Binder substitutions against a Methanospirillum DUF4325 domain-containing protein

The target is a DUF4325 domain-containing protein from Methanospirillum.

Target sequence: MNIKVITLTGEHCISVDDGQKIFDLVHPLLEKGEDVTLDFTDIHICASPFFNTAIGQLLRDIPIEQLQGHLKFVNLSPYGNQVAKKVISNAKEYYTNPNLQKAIDDTLLGIAESA

Starting minibinder sequence: SNLTDEELEALGITLFDNLIDKSDKEGSPEKGVERVKEFLKEFKKVFKEILKNNPGLSKEEAFDIAFSEIFSLYFPADKSELGYKAIYKLFMEQ

Folding the sequences together gives this model.
Amino acid sequence: MNIKVITLTGEHCISVDDGQKIFDLVHPLLEKGEDVTLDFTDIHICASPFFNTAIGQLLRDIPIEQLQGHLKFVNLSPYGNQVAKKVISNAKEYYTNPNLQKAIDDTLLGIAESA
Amino acid sequence: SNLTDEELEALGITLFDNLIDKSDKEGSPEKGVERVKEFLKEFKKVFKEILKNNPGLSKEEAFDIAFSEIFSLYFPADKSELGYKAIYKLFMEQ
Repeated sequence: MNIKVITLTGEHCISVDDGQKIFDLVHPLLEKGEDVTLDFTDIHICASPFFNTAIGQLLRDIPIEQLQGHLKFVNLSPYGNQVAKKVISNAKEYYTNPNLQKAIDDTLLGIAESA
Repeated sequence: SNLTDEELEALGITLFDNLIDKSDKEGSPEKGVERVKEFLKEFKKVFKEILKNNPGLSKEEAFDIAFSEIFSLYFPADKSELGYKAIYKLFMEQ
């Protein structure tokens, strides 16, 4: 399935809400092992909140190997590609490494609860 | 005016040292702590730059912009509430 991202988000891919629209559309397709292409033609700006919500969330229950085989990005800017790679890499490490996950969560909690 | 780079790093190191468990090689607790430290450093840099370059923004508006951009680079979306509380406490409660 080919999805023109601009039809769902407009010219800017920056918000959690826009990311959630993409996630809700692609998650069930990718769970079934269907091919999805995200087309970023005419998108001017992409930001990490969008990618983290749209793509990073997929890594909670879909293995990276399955995403690599079935999820493709086309016409993404060089900067957007760098942001997407960083978000995906960090999400993969977080969800596949319980000790790293615990250390991150405990550290953030310790800061949040410090007096 | 509130926290220097050295003070922020020292605070983060002290908190993190009490939370480190015995590490595995890959995906170790030390790597997790280091990612939080990298995030804090980058967040502080971006927050200061936004304030400097956008004098019309409130401190809270600048904080929200910096947090949204930098947190999402490092951590999953489902930790956003915990992260926000932690960083707001460090940078906004003075």

All structures and outcomes here are computed predictions, not laboratory measurements.

1. Bearing the Ala77Ile substitution, the binder is predicted to bind the target more strongly. Ala77, in a binder loop, only grazes the target's Asn52 and Thr53. Isoleucine reaches the target's Val16, Asn52 and Gln57, and its backbone hydrogen-bonds to Asn52. The larger side chain probably fills space that alanine leaves open, outweighing a lost contact between binder Lys79 and target Tyr94. This variant becomes the template, the design on which further substitutions are made.

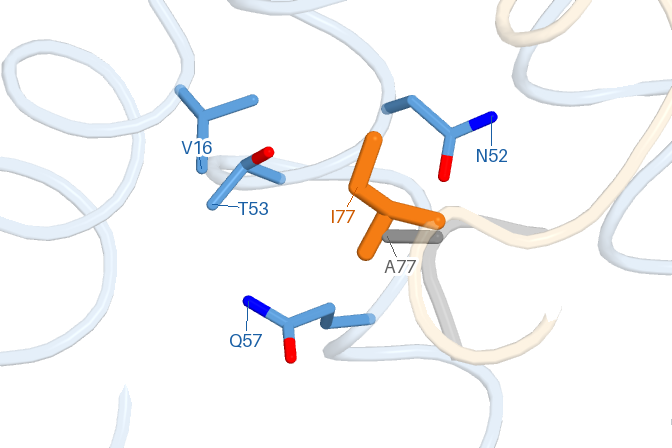
Ala77Ile, with the old side chain in gray, the new one in orange, and target residues Val16, Asn52, Thr53 and Gln57 in blue. Throughout, dashed lines are the polar contacts of just the one model drawn; a bond that most other predictions lack is treated as absent in the text.

2. The variant with Asn54Val and Gly56Glu is predicted to bind less avidly than the template. Neither loop position holds a steady target contact before or after. Elsewhere, binder Val36 gains target Leu108 while binder Lys89 stops packing against target Ser114, shifts that offer no clear explanation. The pair is dropped.

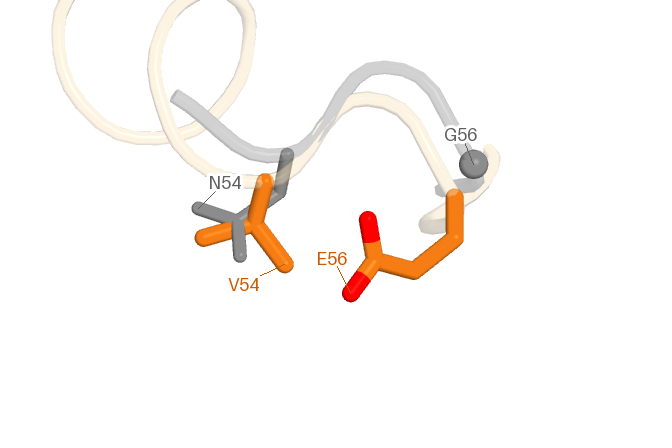
Asn54Val and Gly56Glu, with no target residue near enough to draw.

3. Under Gly56Glu alone, predicted affinity hardly moves. Glutamate, like glycine, stays clear of the target. The previous loss may therefore come from Asn54Val or from the combination. The template is unchanged.

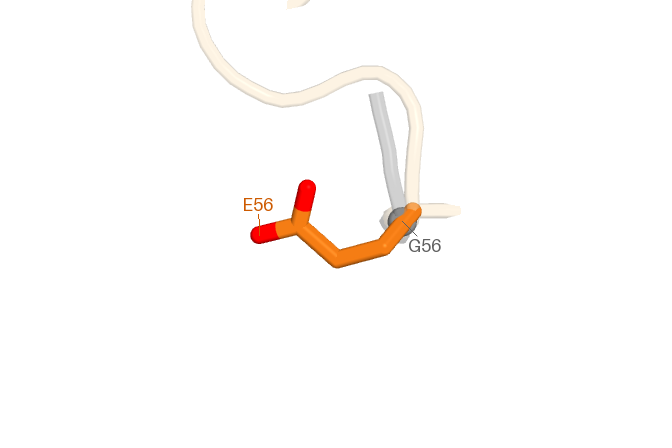
Gly56Glu, with no target residue close enough to show.

4. Compared with the template, Ala86Ile is predicted to be far worse. Ala86, in the binder's fifth helix, sits against the target's Ile111 and Ala112. Isoleucine keeps both and adds Leu108, but binder Leu82 loses the target's Leu108 and Leu109, and binder Pro29 loses target Asn99. A bulky, branched residue seems to wedge apart helices that alanine lets sit close together. Ala86 stays.

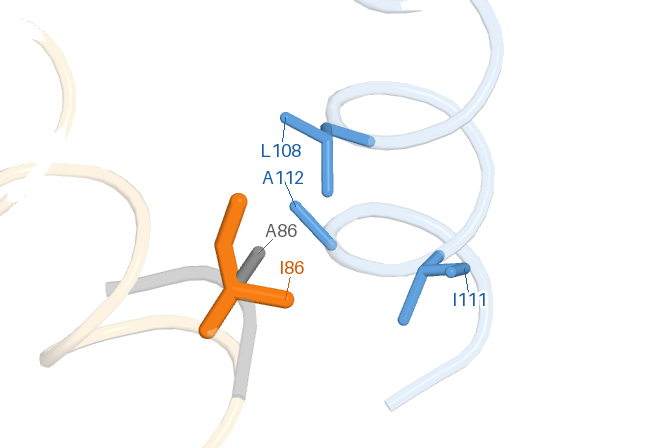
Ala86Ile beside target Leu108, Ile111 and Ala112.

5. When Gly12Ser is put into the binder, predicted affinity holds. Gly12, in a loop, just brushes the target's Phe73. Ser12 rests against target Asn75 and forms a backbone-to-backbone hydrogen bond with it. Such a bond may bring little net gain when the same groups could otherwise bond to water. The substitution is not kept.

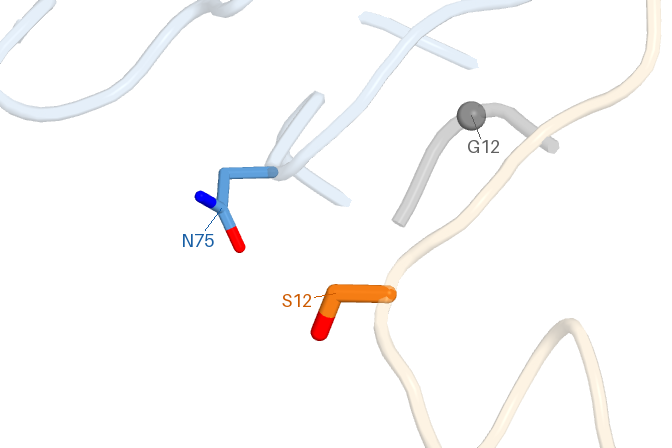
Gly12Ser near target Asn75, with the old binder laid onto the new pose.

6. With Leu90Glu, the binder is expected to bind with essentially unchanged strength. Leu90, in the fifth helix, lies against target Ile111, whereas glutamate finds no steady partner. Binder Lys89 trades its contacts with target Ser114 for a hydrogen bond to the Ala115 backbone, and binder Val36 picks up target Leu108. The leucine contact appears dispensable, or these shifts compensate for it. The template keeps Leu90.

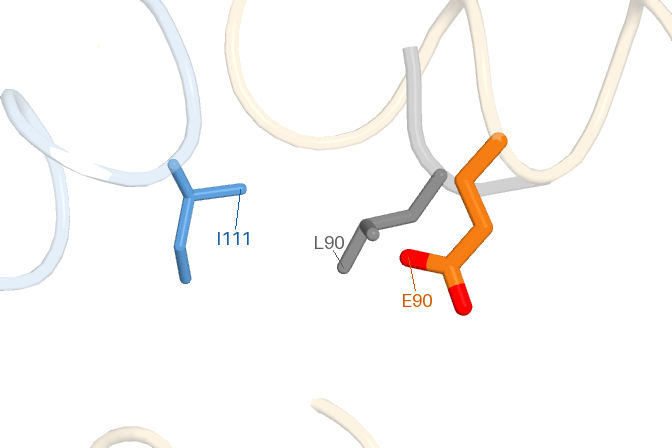
Leu90Glu beside target Ile111.

7. The Leu82Arg variant is predicted to bind far less avidly than the template. Leu82, also in the fifth helix, nestles against the target's Leu108 and Leu109. Arginine gives up both and only skims target Asp105, forming no salt bridge. Binder Lys89 also lets go of target Ser114. New backbone hydrogen bonds from binder Leu19 and Gly27 to target Lys92 and Leu100, respectively, do not make up the loss. A charged side chain probably suits this hydrophobic patch poorly, and Leu82 stays.

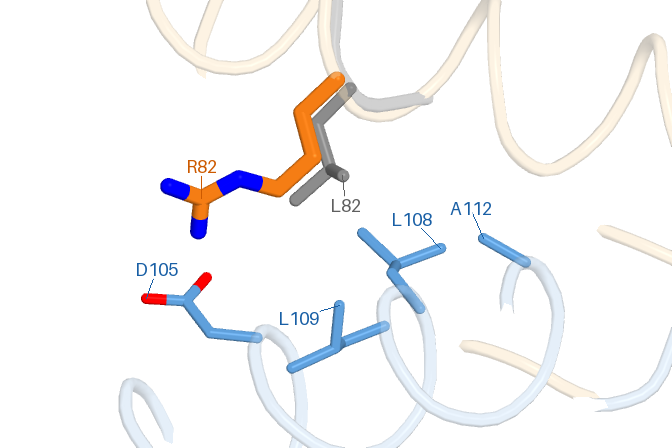
Leu82Arg among target Asp105, Leu108, Leu109 and Ala112.

8. Under Phe75Tyr, modelled affinity drops steeply. Both residues at this loop position touch target Ile104 and hydrogen-bond through their backbone to target Asn52. The losses lie elsewhere: binder Arg35 no longer bonds to the target's Asn90 backbone, and binder Ser72 and Pro29 leave target Pro49 and Asn99, respectively. Binder Ala86 does gain target Leu108. The added hydroxyl may be hard to accommodate in a close, nonpolar setting, disturbing the wider fit. Phe75 is retained.

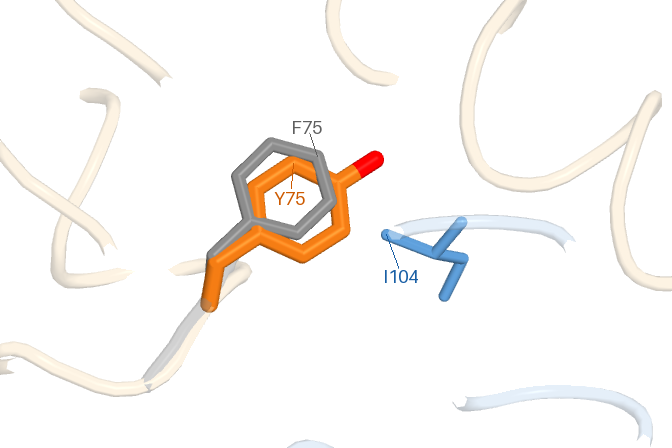
Phe75Tyr next to target Ile104.

9. Ile65Asn with Ser68Phe is predicted to be about equivalent to the template. Both lie in the binder's fourth helix. Position 65 has no steady target contact with either residue, and Phe68 only skirts the target's Ser48 and Pro49, as serine does. Extra bulk apparently finds nothing to fill here. Neither substitution is carried forward.

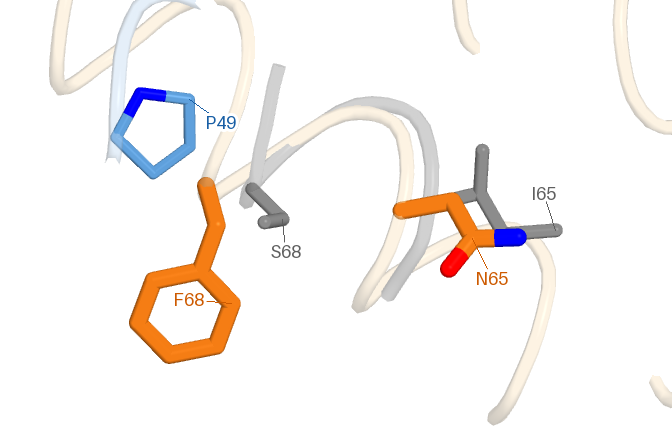
Ser68Phe and Ile65Asn, shown with target Pro49.

10. When Arg35Asn and Leu73Lys go in together, predicted affinity falls sharply. The variant cannot be placed on the target with confidence, so only the old contacts are informative. Arg35, in the third helix, forms a salt bridge with target Glu93 and a hydrogen bond to the Asn90 backbone. Leu73, in the fourth, lies against target Ser48 and Lys86, and its backbone bonds to Asn90. Asparagine lacks arginine's reach and charge, and a new lysine could repel target Lys86. Either might be responsible, and both are discarded.

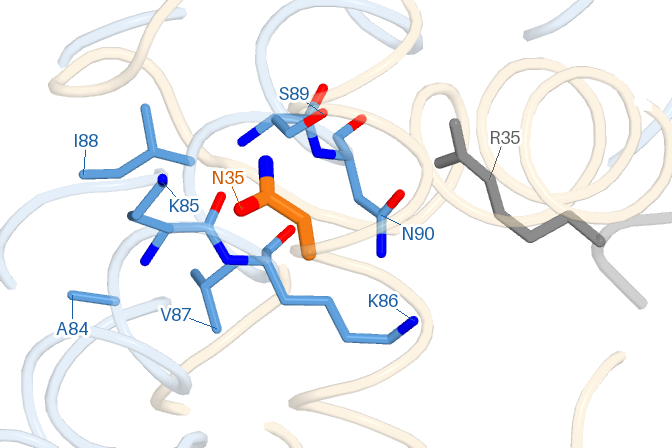
Arg35Asn near target residues Ala84 to Asn90, with the variant laid onto the earlier design's pose.

11. Bearing Asn18Phe, the binder is predicted to bind much less strongly. Asn18, in the second helix, has only a glancing contact with target Lys85, and phenylalanine has an equally faint one with target Ser89. Binder Pro29 also loses target Asn99. These small changes do not explain so large a loss. Asn18 stays.

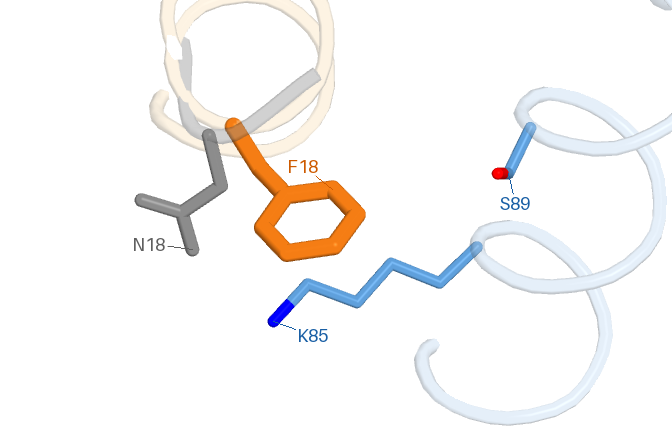
Asn18Phe near target Lys85 and Ser89.

12. The variant with Phe16Leu and Val36Ser is expected to bind far less avidly than the template. Phe16, in the second helix, occupies a largely hydrophobic pocket formed by the target's Ile64, Leu67, Gln68, Leu71, Phe73 and Ile88. Val36, in the third, meets target Ile104 and Thr107. Neither replacement holds a steady contact, and binder Pro29 loses target Asn99. Leucine may be too small for the pocket and serine too polar for its patch, but their effects cannot be separated. Neither is kept.

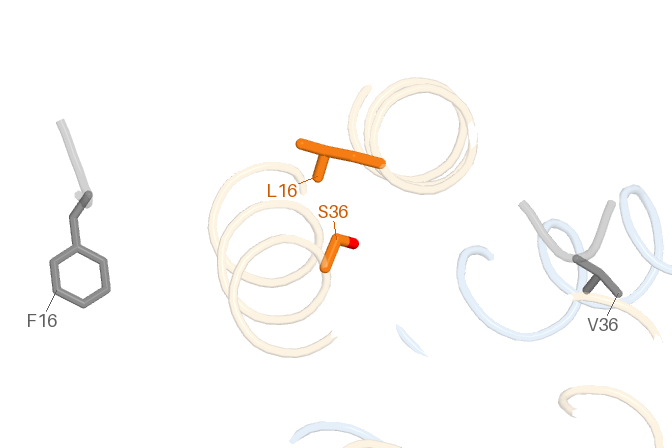
Phe16Leu and Val36Ser, with the old binder laid onto the new pose and no target residue near enough to draw.

13. Under Asp17Tyr and Phe75His, predicted affinity moves far downward. No reliable bound arrangement emerges. In the template, Asp17 of the second helix hydrogen-bonds to target Gln68, and Phe75 lies against target Ile104. Like tyrosine in variant 8, histidine makes the ring at position 75 more polar, which fits a preference for phenylalanine. Replacing Asp17 could also contribute. The template stands.

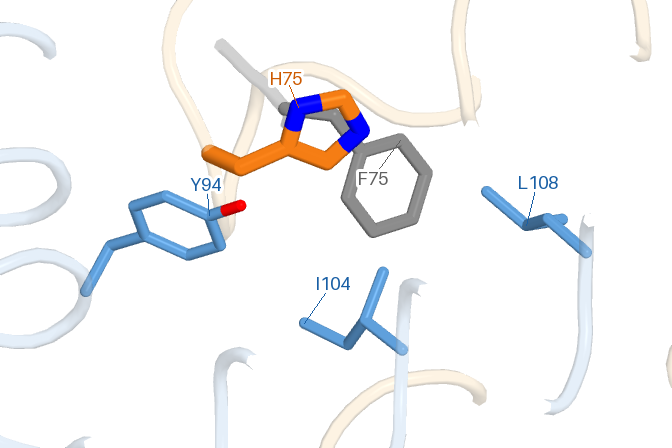
Phe75His with target Tyr94, Ile104 and Leu108.

14. Asn54Val with Lys79Ile is predicted to be better than the template. Position 54 again makes no steady target contact. In the loop before the fifth helix, Lys79 forms a salt bridge with target Asp105, which isoleucine exchanges for packing against target Tyr94. Binder Arg35 gains a further hydrogen bond to target Asn90, Asp78 packs against target Tyr95, and Ala86 reaches target Leu108. Binder Ile77, meanwhile, loses its contact with target Val16 and its bond to Asn52. Nonpolar packing on Tyr94 is a plausible source of the gain, though neither substitution is tested alone. Both enter the new template.

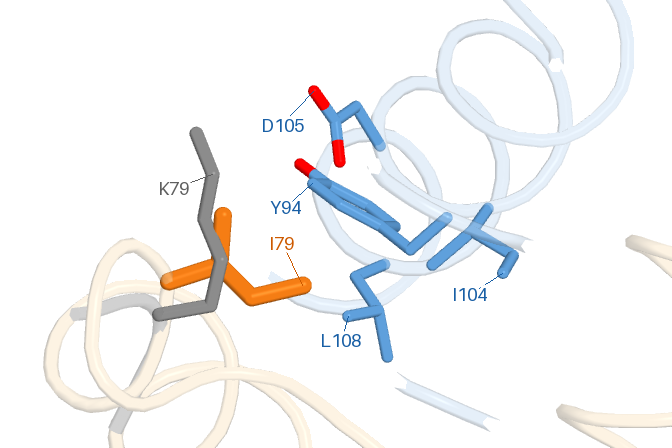
Lys79Ile among target Tyr94, Ile104, Asp105 and Leu108.

15. When Asp78Phe is put into the binder, predicted affinity falls. Asp78, in the same loop, forms a salt bridge with target Arg60 and a hydrogen bond with target Tyr95. Phenylalanine touches both but can make neither bond. Binder Ile77 recovers target Val16 and its bond to Asn52, while binder Arg35 loses a bond to target Asn90 and Phe71 leaves target Leu108. This site seems to need a polar partner more than added surface, so Asp78 stays.

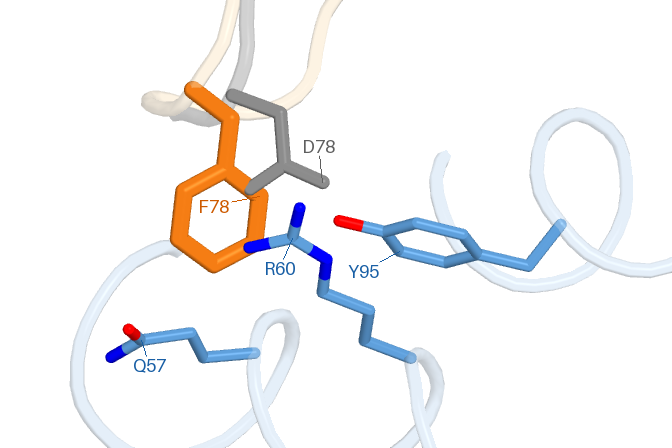
Asp78Phe beside target Gln57, Arg60 and Tyr95.

16. With Ser68Phe and Ile79Met, the binder is predicted to bind less strongly. Phe68 again only grazes target Ser48 and Pro49. Methionine leaves target Tyr94 for Asp105, the residue lysine used to contact. Binder Asp78, Ala86 and Lys89 lose packing against target Tyr95, Leu108 and Ala112, respectively, although Ile77 regains its bond to target Asn52. Because Ser68Phe is tolerated in variant 9, methionine is the likelier cause, but it is not isolated. The pair is dropped.

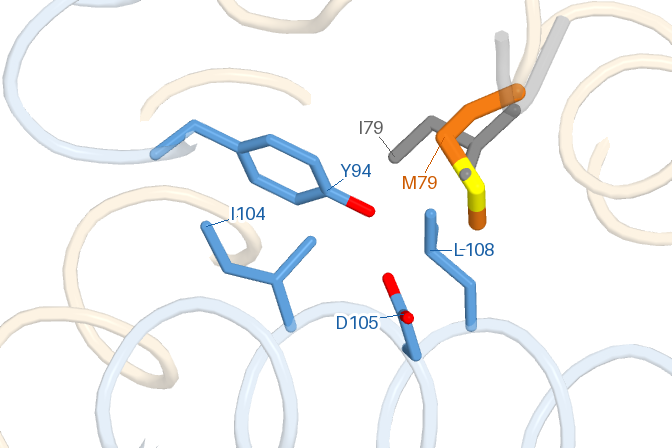
Ile79Met with target Tyr94, Ile104, Asp105 and Leu108.

17. The variant with Glu9Arg and Lys89Tyr is predicted to bind less avidly than the template. Glu9, in the first helix, forms a salt bridge with target Lys85 and a backbone hydrogen bond to target Asn81. Arginine reverses the charge and keeps no steady contact. Lys89, in the fifth helix, hydrogen-bonds to the backbone of target Ala112 and Ser114, whereas tyrosine only rests against Ala115. Binder Phe71, Asp78 and Leu90 also lose packing contacts. Both substitutions remove polar interactions, so either could account for the result. Neither is kept.

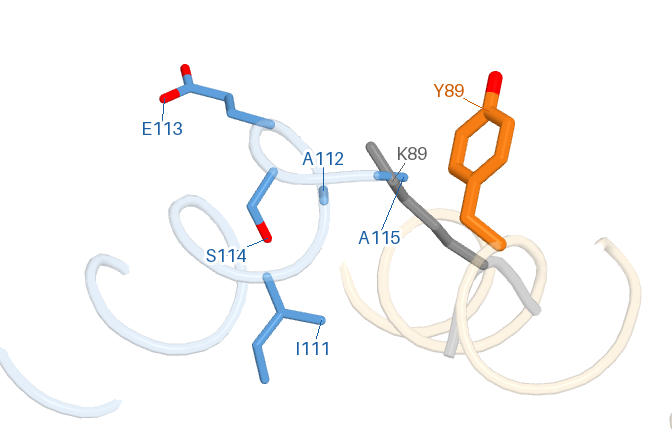
Lys89Tyr beside target residues Ile111 to Ala115.

The best design is variant 14, carrying Asn54Val, Ala77Ile and Lys79Ile. It is predicted to bind far better than the starting design, with a confidently modelled interface.

Final sequence: SNLTDEELEALGITLFDNLIDKSDKEGSPEKGVERVKEFLKEFKKVFKEILKNVPGLSKEEAFDIAFSEIFSLYFPIDISELGYKAIYKLFMEQ

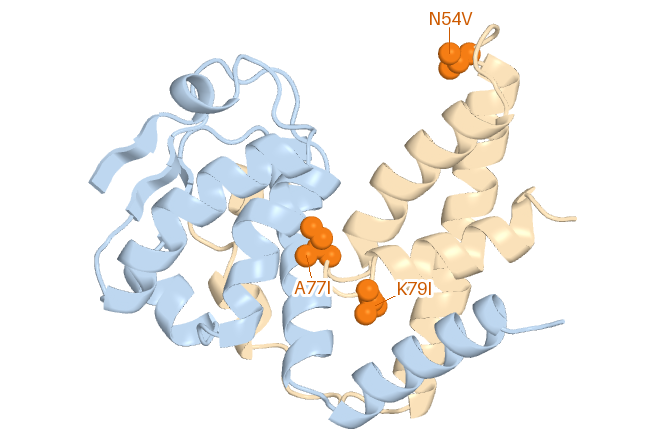
The final complex, with the target in pale blue, the binder in pale orange, and side chains that differ from the start as orange spheres.

The predictions favor nonpolar side chains of well-matched size on this target's hydrophobic surfaces. Single substitutions support binder Phe75 against target Ile104, Leu82 against target Leu108 and Leu109, and a small Ala86 against target Ile111 and Ala112. They also support Ile77, which ends up against target Thr53 and Gln57. Paired substitutions point less directly to binder Phe16 in the pocket around target Leu67 and Phe73, Val36 against target Ile104, and Ile79 against target Tyr94.

Polar residues are favored where they have matching partners, most clearly binder Asp78 with target Arg60 and Tyr95. Binder Arg35 with target Glu93 and Asn90, Glu9 with target Lys85, Asp17 with target Gln68, and Lys89 with the target's terminal backbone also look worth preserving, as does Leu73, though each is tested only in a pair.

The predictions argue against a more polar ring at binder position 75, arginine at 82, extra bulk at 86, and phenylalanine at 18 or 78. The changes tried at binder positions 12, 56, 65, 68 and 90 can be tolerated but bring no predicted gain.